Mutations in a nanobody directed at an Emiliania huxleyi ClpS domain protein

The target is an adaptor protein ClpS core domain-containing protein from Emiliania huxleyi, with the sequence: MADAMPPRARAPTMDATSSARGELCSVLLMDDGFNMREYVARVLMMVCELSESEADRLMMQAHWEYSSVVGTWERPVAQHICDGLKQAGLHAAIQPESAIQTDSDEPS

Its site combines a helical face with neighbouring strands and a loop. The binder is a nanobody, and both chains are numbered sequentially. The starting sequence is: EVQLVESGGGQVETGGSLRLSCQASGSNFDTYPMAWFRQRPGKEREFVATISGRIFSTTYGSSVKGRFTISRDNAKSTVYLQMNSLKPEDTAVYYCYAARRFPRSWGQGTQVTVSS

Predicted structure:
């Protein structure tokens, strides 16, 4: 039987109730021009268990490279952390690990 | 390095209540989110609830929202899961989870059994 071309799997039933154990997501800090450096670093230290030097590095990486990876957790926890960063006024998003590999990586 | 010890599991009737605790060893408890996951028989581990370290914001899995409440006592380095209106479908091993960057940490789990 020929494989159906899988459509983008937007089957929310499993995502809504199932474990996300094997589905890791990165939380990205995005560059923004509105928050002071010290504030960004303080939020990262409070939300993500970062030292001041790590928070400064991630903030500066976001400035130079448009985003930086704050950390990687199971999707529901990553989303929660991302929402906490947004509520504190930071520009943040999550990205599934599969989406990070957008090009010609391993078949999966 | 964080070690997590769950307690409070056991048997309870449908409609009953149970409170789980998870104590984290080490310092800096108030700086990282804590969460609960569970593994029902024959199923993959699934998300139950999470709570941030300092602002105490919470997020719940859809199957437990309104019935379960996650909370934390940072002075005791402990996270709690209050489970009300329990159903047989809540029968699972419940795992405590510390969402540190490196490493993320899992507890050993505590069994909850909800009888009809």
């Amino acid at each position: 039987m020929a494989d159906a071309m899988p459509p983008r799997a937007r089957a929310p039933t499993m995502d809504a109730t199932s474990s996300a154990r094997g589905e890791l997501c990165s939380v990205l800090l995005m560059d923004d021009g509105f928050n002071m450096r010290e504030y960004v670093a303080r939020v990262l230290m409070m939300v993500c268990e970062l030292s001041e030097s790590e928070a400064d590095r991630l903030m500066m990486q976001a400035h130079w490279e448009y985003s930086s990876v704050v950390g990687t957790w199971e999707r529901p926890v990553a989303q929660h952390i991302c929402d906490g960063l947004k509520q504190a006024g930071l520009h943040a998003a999550i990205q599934p690990e599969s989406a990070i590999q957008t090009d010609s990586d391993e078949p999966s | 390095e964080v070690q997590l010890v769950e307690s409070g599991g056991g048997q309870v009737e449908t409609g009953g209540s149970l409170r789980l605790s998870c104590q984290a060893s080490g310092s800096n408890f108030d700086t990282y989110p804590m969460a609960w996951f569970r593994q029902r028989p024959g199923k993959e581990r699934e998300f139950v609830a999470t709570i941030s370290g300092r602002i105490f914001s919470t997020t719940y899995g859809s199957s437990v929202k309104g019935r379960f409440t996650i909370s934390r006592d940072n002075a005791k380095s402990t996270v709690y899961l209050q489970m009300n209106s329990l159903k047989p479908e809540d029968t699972a091993v419940y795992y405590c989870y510390a969402a540190r960057r490196f490493p993320r940490s899992w507890g050993q789990g505590t069994q909850v059994t909800v009888s009809s």

Initially, the binder's framework and CDR2 meet the target helix bearing Pro76, Val77 and His80, while CDR3 lies along the target strand from Val70 to Glu74. All structures are modelled, and the effects on binding are predicted from them rather than measured. Each variant is compared with the parent sequence, the best design up to that point.

Arg100Pro, in CDR3, is predicted to be unfavorable for binding. The arginine backbone hydrogen bonds to target Trp73, whereas proline only grazes that residue, and the binder shifts. Proline's restricted backbone and missing amide hydrogen may explain the loss, which a new bond from binder Ser57 to target His80 does not offset.

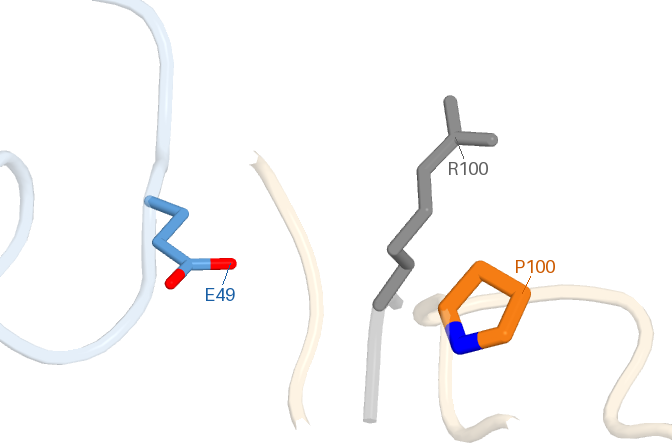
Arg100Pro is shown near target Glu49, with the old side chain gray, the new one orange and the target residue blue. Dashes in these pictures mark polar contacts in a single prediction; a bond that most other predictions lack is treated as absent in the text.

Relative to the parent sequence, Thr31Trp/Ser52Thr greatly lowers predicted affinity. Binder Thr31, in CDR1, lies at the edge of target Cys48 and Glu49, and binder Ser52, in CDR2, brushes target His80. The variant cannot be placed reliably. Both mutations add bulk, but their effects are not separable.

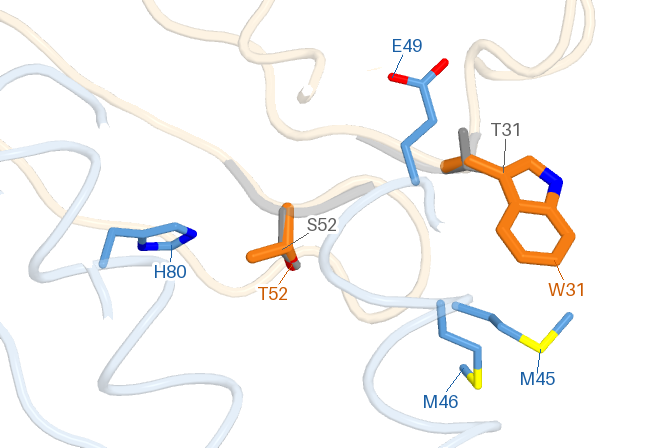
Thr31Trp/Ser52Thr is laid onto the parent's pose beside target Met45, Met46, Glu49 and His80.

With Tyr97Arg, predicted binding worsens sharply. The CDR3 tyrosine rests against target Trp73, Glu74 and Val77, and its replacement leaves no dependable binding mode. Although arginine could pair with a glutamate, this partly hydrophobic surface appears to suit an aromatic ring better.

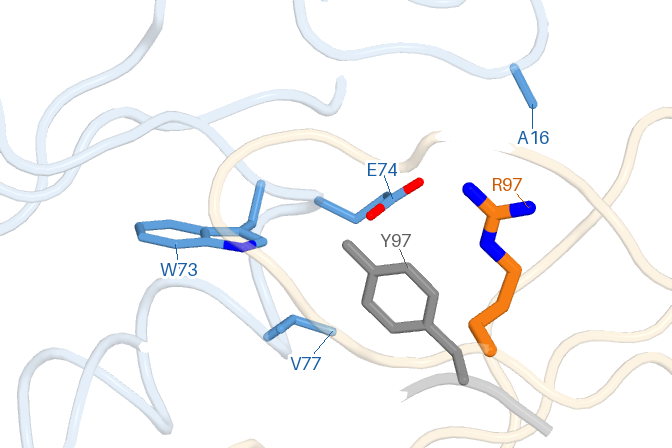
Tyr97Arg is shown with target Ala16, Trp73, Glu74 and Val77.

The computed effect of Thr58Leu/Ala99Leu is strongly unfavorable. Binder Thr58 has only marginal contact with target His80, while binder Ala99 sits against target Trp73 and bonds to it through the backbone. No convincing complex emerges. Leucine may crowd the tryptophan, although neither mutation is tested alone.

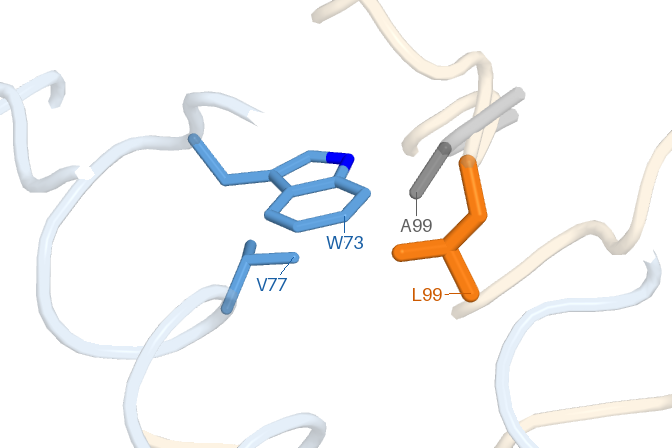
Ala99Leu is shown with target Trp73 and Val77.

Against the same baseline, Thr50His/Arg101Leu lowers predicted affinity by a wide margin, leaving the binder's placement uncertain. Binder Thr50 lies against target His80. Binder Arg101 contacts target Leu50 and Trp73, forms a salt bridge with Glu54 and bonds to the Val70 backbone. Leucine can supply neither polar interaction, but the larger histidine may also contribute.

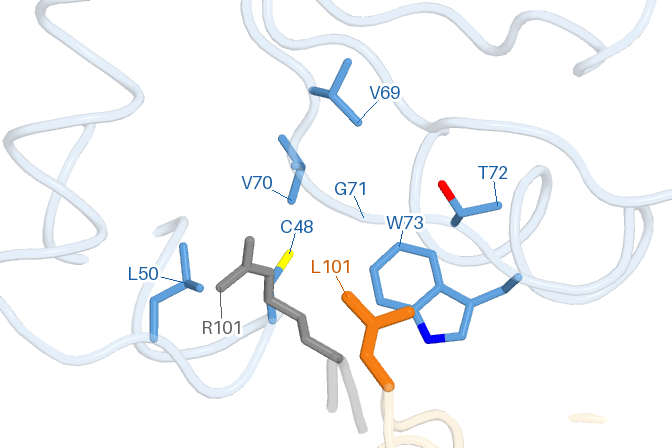
Arg101Leu is laid onto the parent's pose among target Cys48, Leu50 and Val69 through Trp73.

For Arg104Gln, predicted binding holds about level. The CDR3 arginine bonds to the backbone of target Thr72 and leans on Trp73, while glutamine only skims this region. Those contacts seem dispensable here, and the parent sequence is retained.

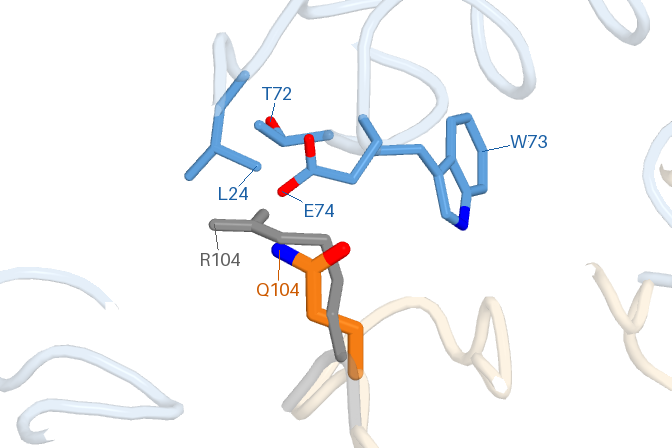
Arg104Gln is shown near target Leu24, Thr72, Trp73 and Glu74, with the old binder laid onto the new pose.

Tyr32Gln, in CDR1, is predicted to be highly unfavorable. Tyrosine scarcely reaches target Glu49, yet the glutamine variant has no well-defined placement. The contacts do not explain so large a loss, though the ring might support the loop's shape.

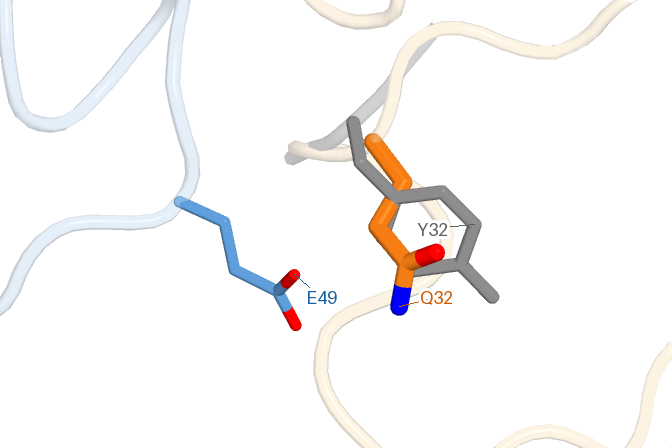
Tyr32Gln is laid onto the parent's pose beside target Glu49.

Compared with the parent sequence, Arg100Tyr greatly reduces expected affinity, and no reliable complex results. Arginine's hydrogen bond to target Trp73 uses the backbone, which tyrosine also has, so the ring may act indirectly by disturbing CDR3.

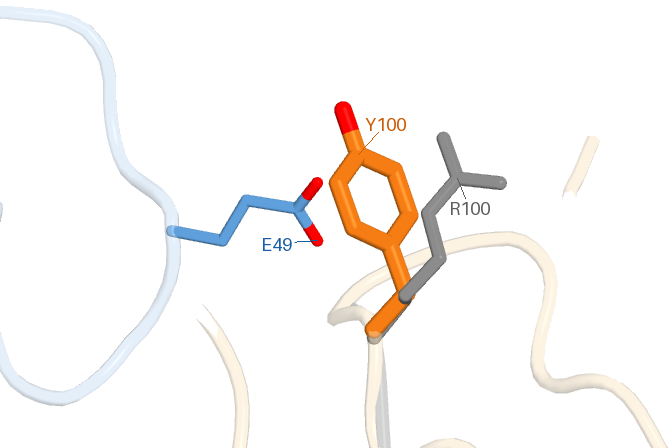
Arg100Tyr is laid onto the parent's pose near target Glu49.

With Ser57His, modelled binding is essentially unchanged. The CDR2 serine's backbone bond to target His80 gives way to light contact with His80 and Gln87. Binder Thr59 also loses its packing against target His80, while binder Glu44 gains contact with target Ala20. These changes may balance, and the mutation is not kept.

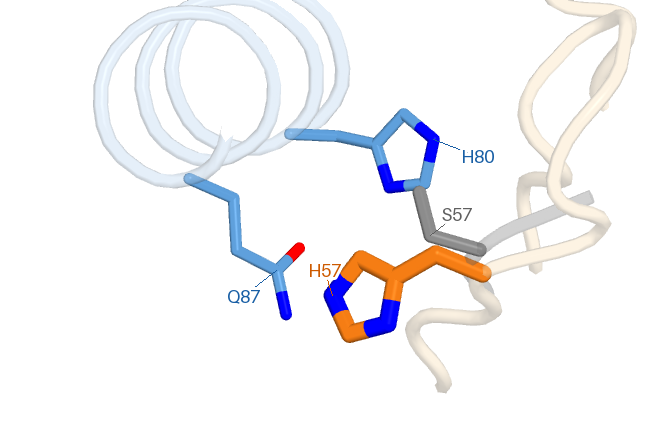
Ser57His is shown with target His80 and Gln87.

The predicted effect of Ala35Arg is strongly unfavorable. Alanine sits just within reach of target Val77, and the arginine variant cannot be positioned with confidence. A long, charged side chain probably fits poorly against this hydrophobic part of the helix.

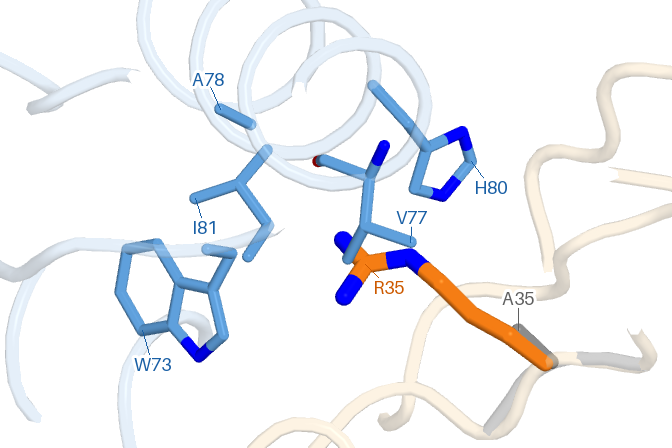
Ala35Arg is laid onto the parent's pose among target Trp73, Val77, Ala78, His80 and Ile81.

Tyr32Trp keeps predicted affinity near that of the parent sequence. Tryptophan packs against target Glu49 and hydrogen bonds to it, where tyrosine makes little contact. The added interactions bring no clear benefit and the mutation is not adopted, but the contrast with glutamine suggests that a large aromatic residue suits this position.

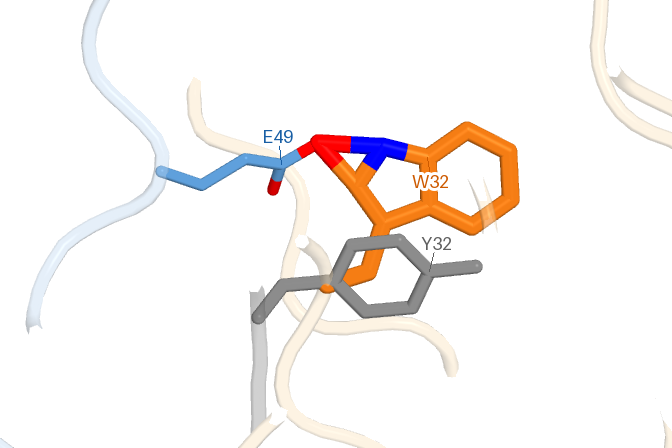
Tyr32Trp is shown beside target Glu49.

With Thr58Ile, in CDR2, predicted binding improves. Both residues only brush target His80, but neighbouring binder Ser57 gains a hydrogen bond to it. Isoleucine retains threonine's branched shape without the hydroxyl and may help indirectly by adjusting the loop. This variant becomes the parent sequence.

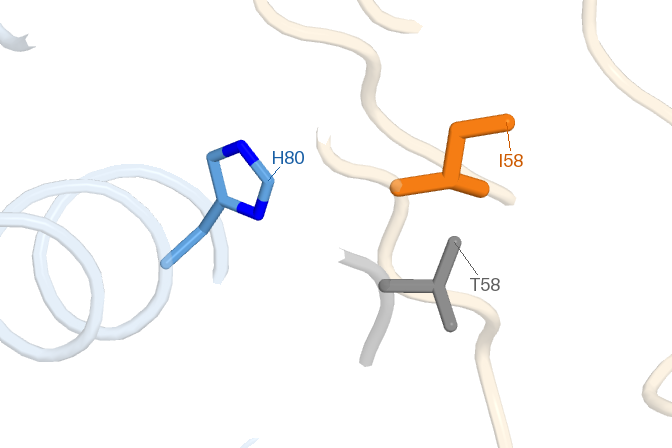
Thr58Ile is shown beside target His80.

Thr31Val/Tyr32His is computed to be unfavorable. Valine preserves the packing that Thr31 now makes against target Glu49, and histidine adds packing and a backbone bond to the same residue. However, the binder shifts: its Arg101 loses target Trp73, and its Arg104 exchanges packing against target Leu24 for Thr72. The CDR3 changes may outweigh the local gains.

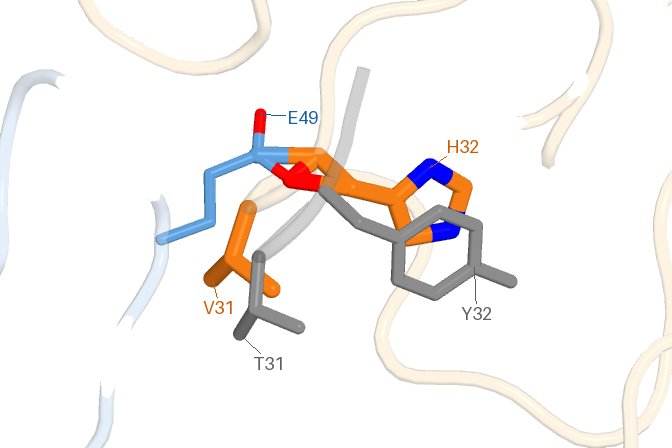
Thr31Val/Tyr32His is shown with target Glu49.

Relative to the parent sequence, Arg100Asn lowers predicted affinity. The backbone bond to target Trp73 is reduced to a glancing contact, and binder Arg101 also stops packing against that tryptophan. A looser hold on the strand is the likely cause.

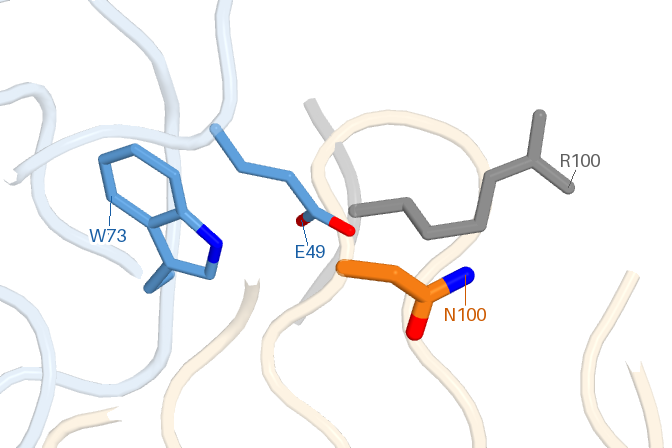
Arg100Asn is shown with target Glu49 and Trp73.

For Arg101Phe, modelled binding worsens. In a shifted complex, phenylalanine keeps contact with target Leu50 and gains a backbone bond to Glu49, but lacks arginine's packing against target Trp73 and its bond to the Val70 backbone. Removing a positive charge near target Arg57 apparently does not compensate.

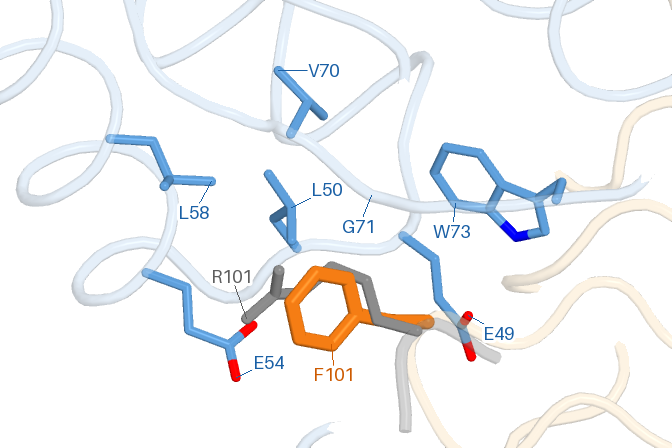
Arg101Phe is shown among target Glu49, Leu50, Glu54, Val70 and Trp73.

Pro33Ile/Ile55Asn is predicted to be favorable. In CDR1, isoleucine retains proline's contact with target Ile81 and also reaches Glu49. In CDR2, asparagine gives up isoleucine's packing against target Val47 and only skirts Met46 and Val47. The binder moves, and its Arg54 engages target Glu49 and the Met45 backbone, while binder Ala99, Arg101 and Arg104 lose interactions with target Trp73. Neither mutation can be credited alone, and both enter the parent sequence.

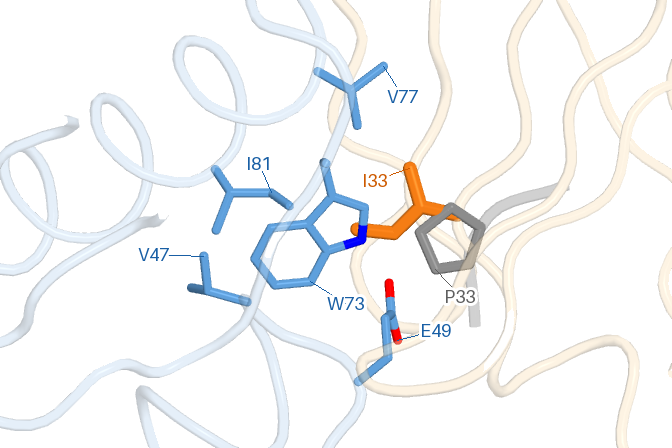
Pro33Ile is shown among target Val47, Glu49, Trp73, Val77 and Ile81.

Against this new baseline, Arg101Tyr lowers expected affinity. Arginine now lies against target Leu50, Leu58 and Val70 and bonds to the backbones of Val69 and Val70. Tyrosine keeps target Leu50 and packs and bonds with Glu54, but loses the strand. As with phenylalanine, a ring seems a poor substitute for a flexible side chain that donates hydrogen bonds at its tip.

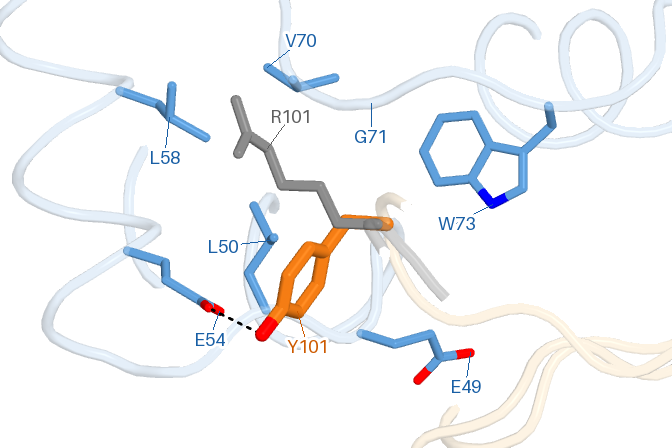
Arg101Tyr is shown among target Leu50, Glu54, Leu58, Val70 and Trp73.

When Arg100Asn is made in the current parent sequence, predicted binding improves. Here arginine only grazes target Trp73, and asparagine restores the backbone bond. Binder Ile33 also gains contact with that tryptophan, although binder Arg104 loses its bond to target Thr72. The same mutation breaks the Trp73 bond in the earlier background, suggesting that its value depends on how the loop is seated. It is carried forward.

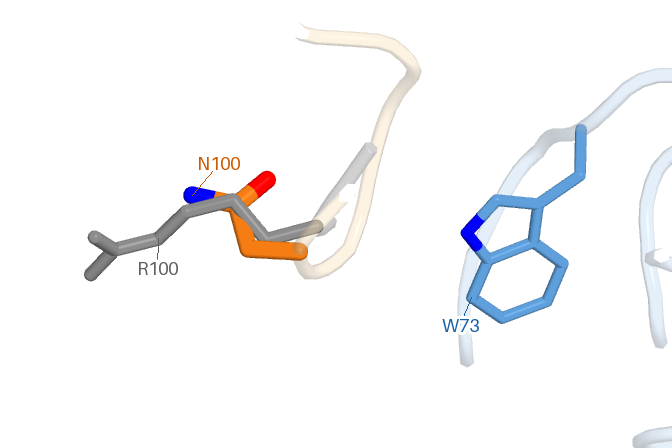
Arg100Asn is shown beside target Trp73.

The computed effect of Arg54Ser, in CDR2, is strongly unfavorable. Arginine bonds to the backbones of target Met45 and Leu50 and rests against Met46 and Glu49. Serine keeps the Met46 contact and a backbone bond to Glu49, and adds a side-chain bond to that glutamate. It appears too short to bridge the target's backbone groups, however, and the binder shifts. New contacts from binder Arg104 to target Leu24 and Thr72 do not make up the loss.

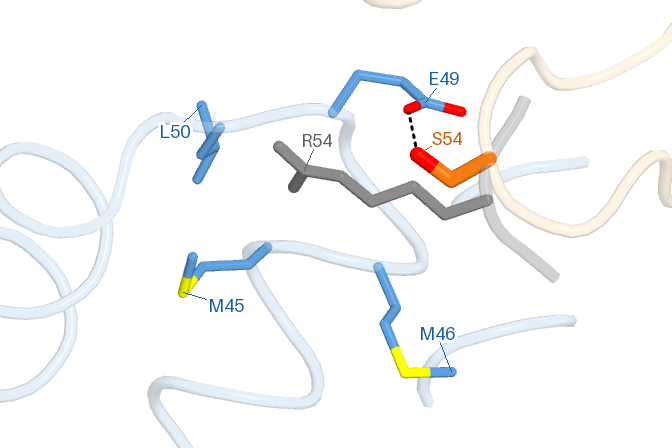
Arg54Ser is shown with target Met45, Met46, Glu49 and Leu50.

The best design overall carries Pro33Ile/Ile55Asn/Thr58Ile/Arg100Asn. It is predicted to bind far better than the starting nanobody, with a confidently modelled interface. Its sequence is: EVQLVESGGGQVETGGSLRLSCQASGSNFDTYIMAWFRQRPGKEREFVATISGRNFSITYGSSVKGRFTISRDNAKSTVYLQMNSLKPEDTAVYYCYAANRFPRSWGQGTQVTVSS

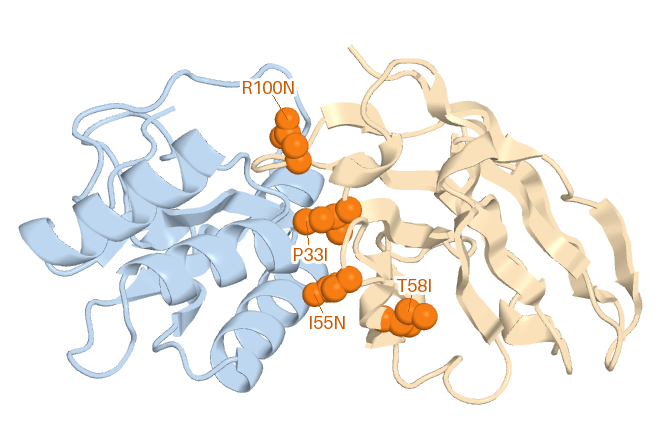
The final complex is shown with the target pale blue, the binder pale orange and the side chains that differ from the start as orange spheres.

The predictions favor a binder that engages the target's helical face, strand and Glu49 loop together. Aromatic binder residues Phe37, Phe47, Tyr97 and Trp106 cover target Glu74, Pro76 and Val77. Small hydroxyl-bearing residues at binder positions 50, 52, 57 and 59 surround target His80, with isoleucine preferred to threonine at position 58. Hydrophobic binder Ile33, introduced together with Asn55, spans target Glu49, Trp73 and Ile81. Arginines at binder positions 54 and 101 provide the reach and hydrogen bond donors for the target's backbone, and in this arrangement binder Asn100 supports a backbone bond to target Trp73.

The predictions disfavor shortening binder Arg54 to serine, replacing Arg101 with an aromatic residue, and placing arginine at binder position 35 or 97, near target Val77. They also argue against proline or tyrosine at binder position 100 and glutamine at position 32. Extra contacts with target Glu49 do not by themselves improve predicted binding, so a mutation is best judged by what it preserves across the whole interface.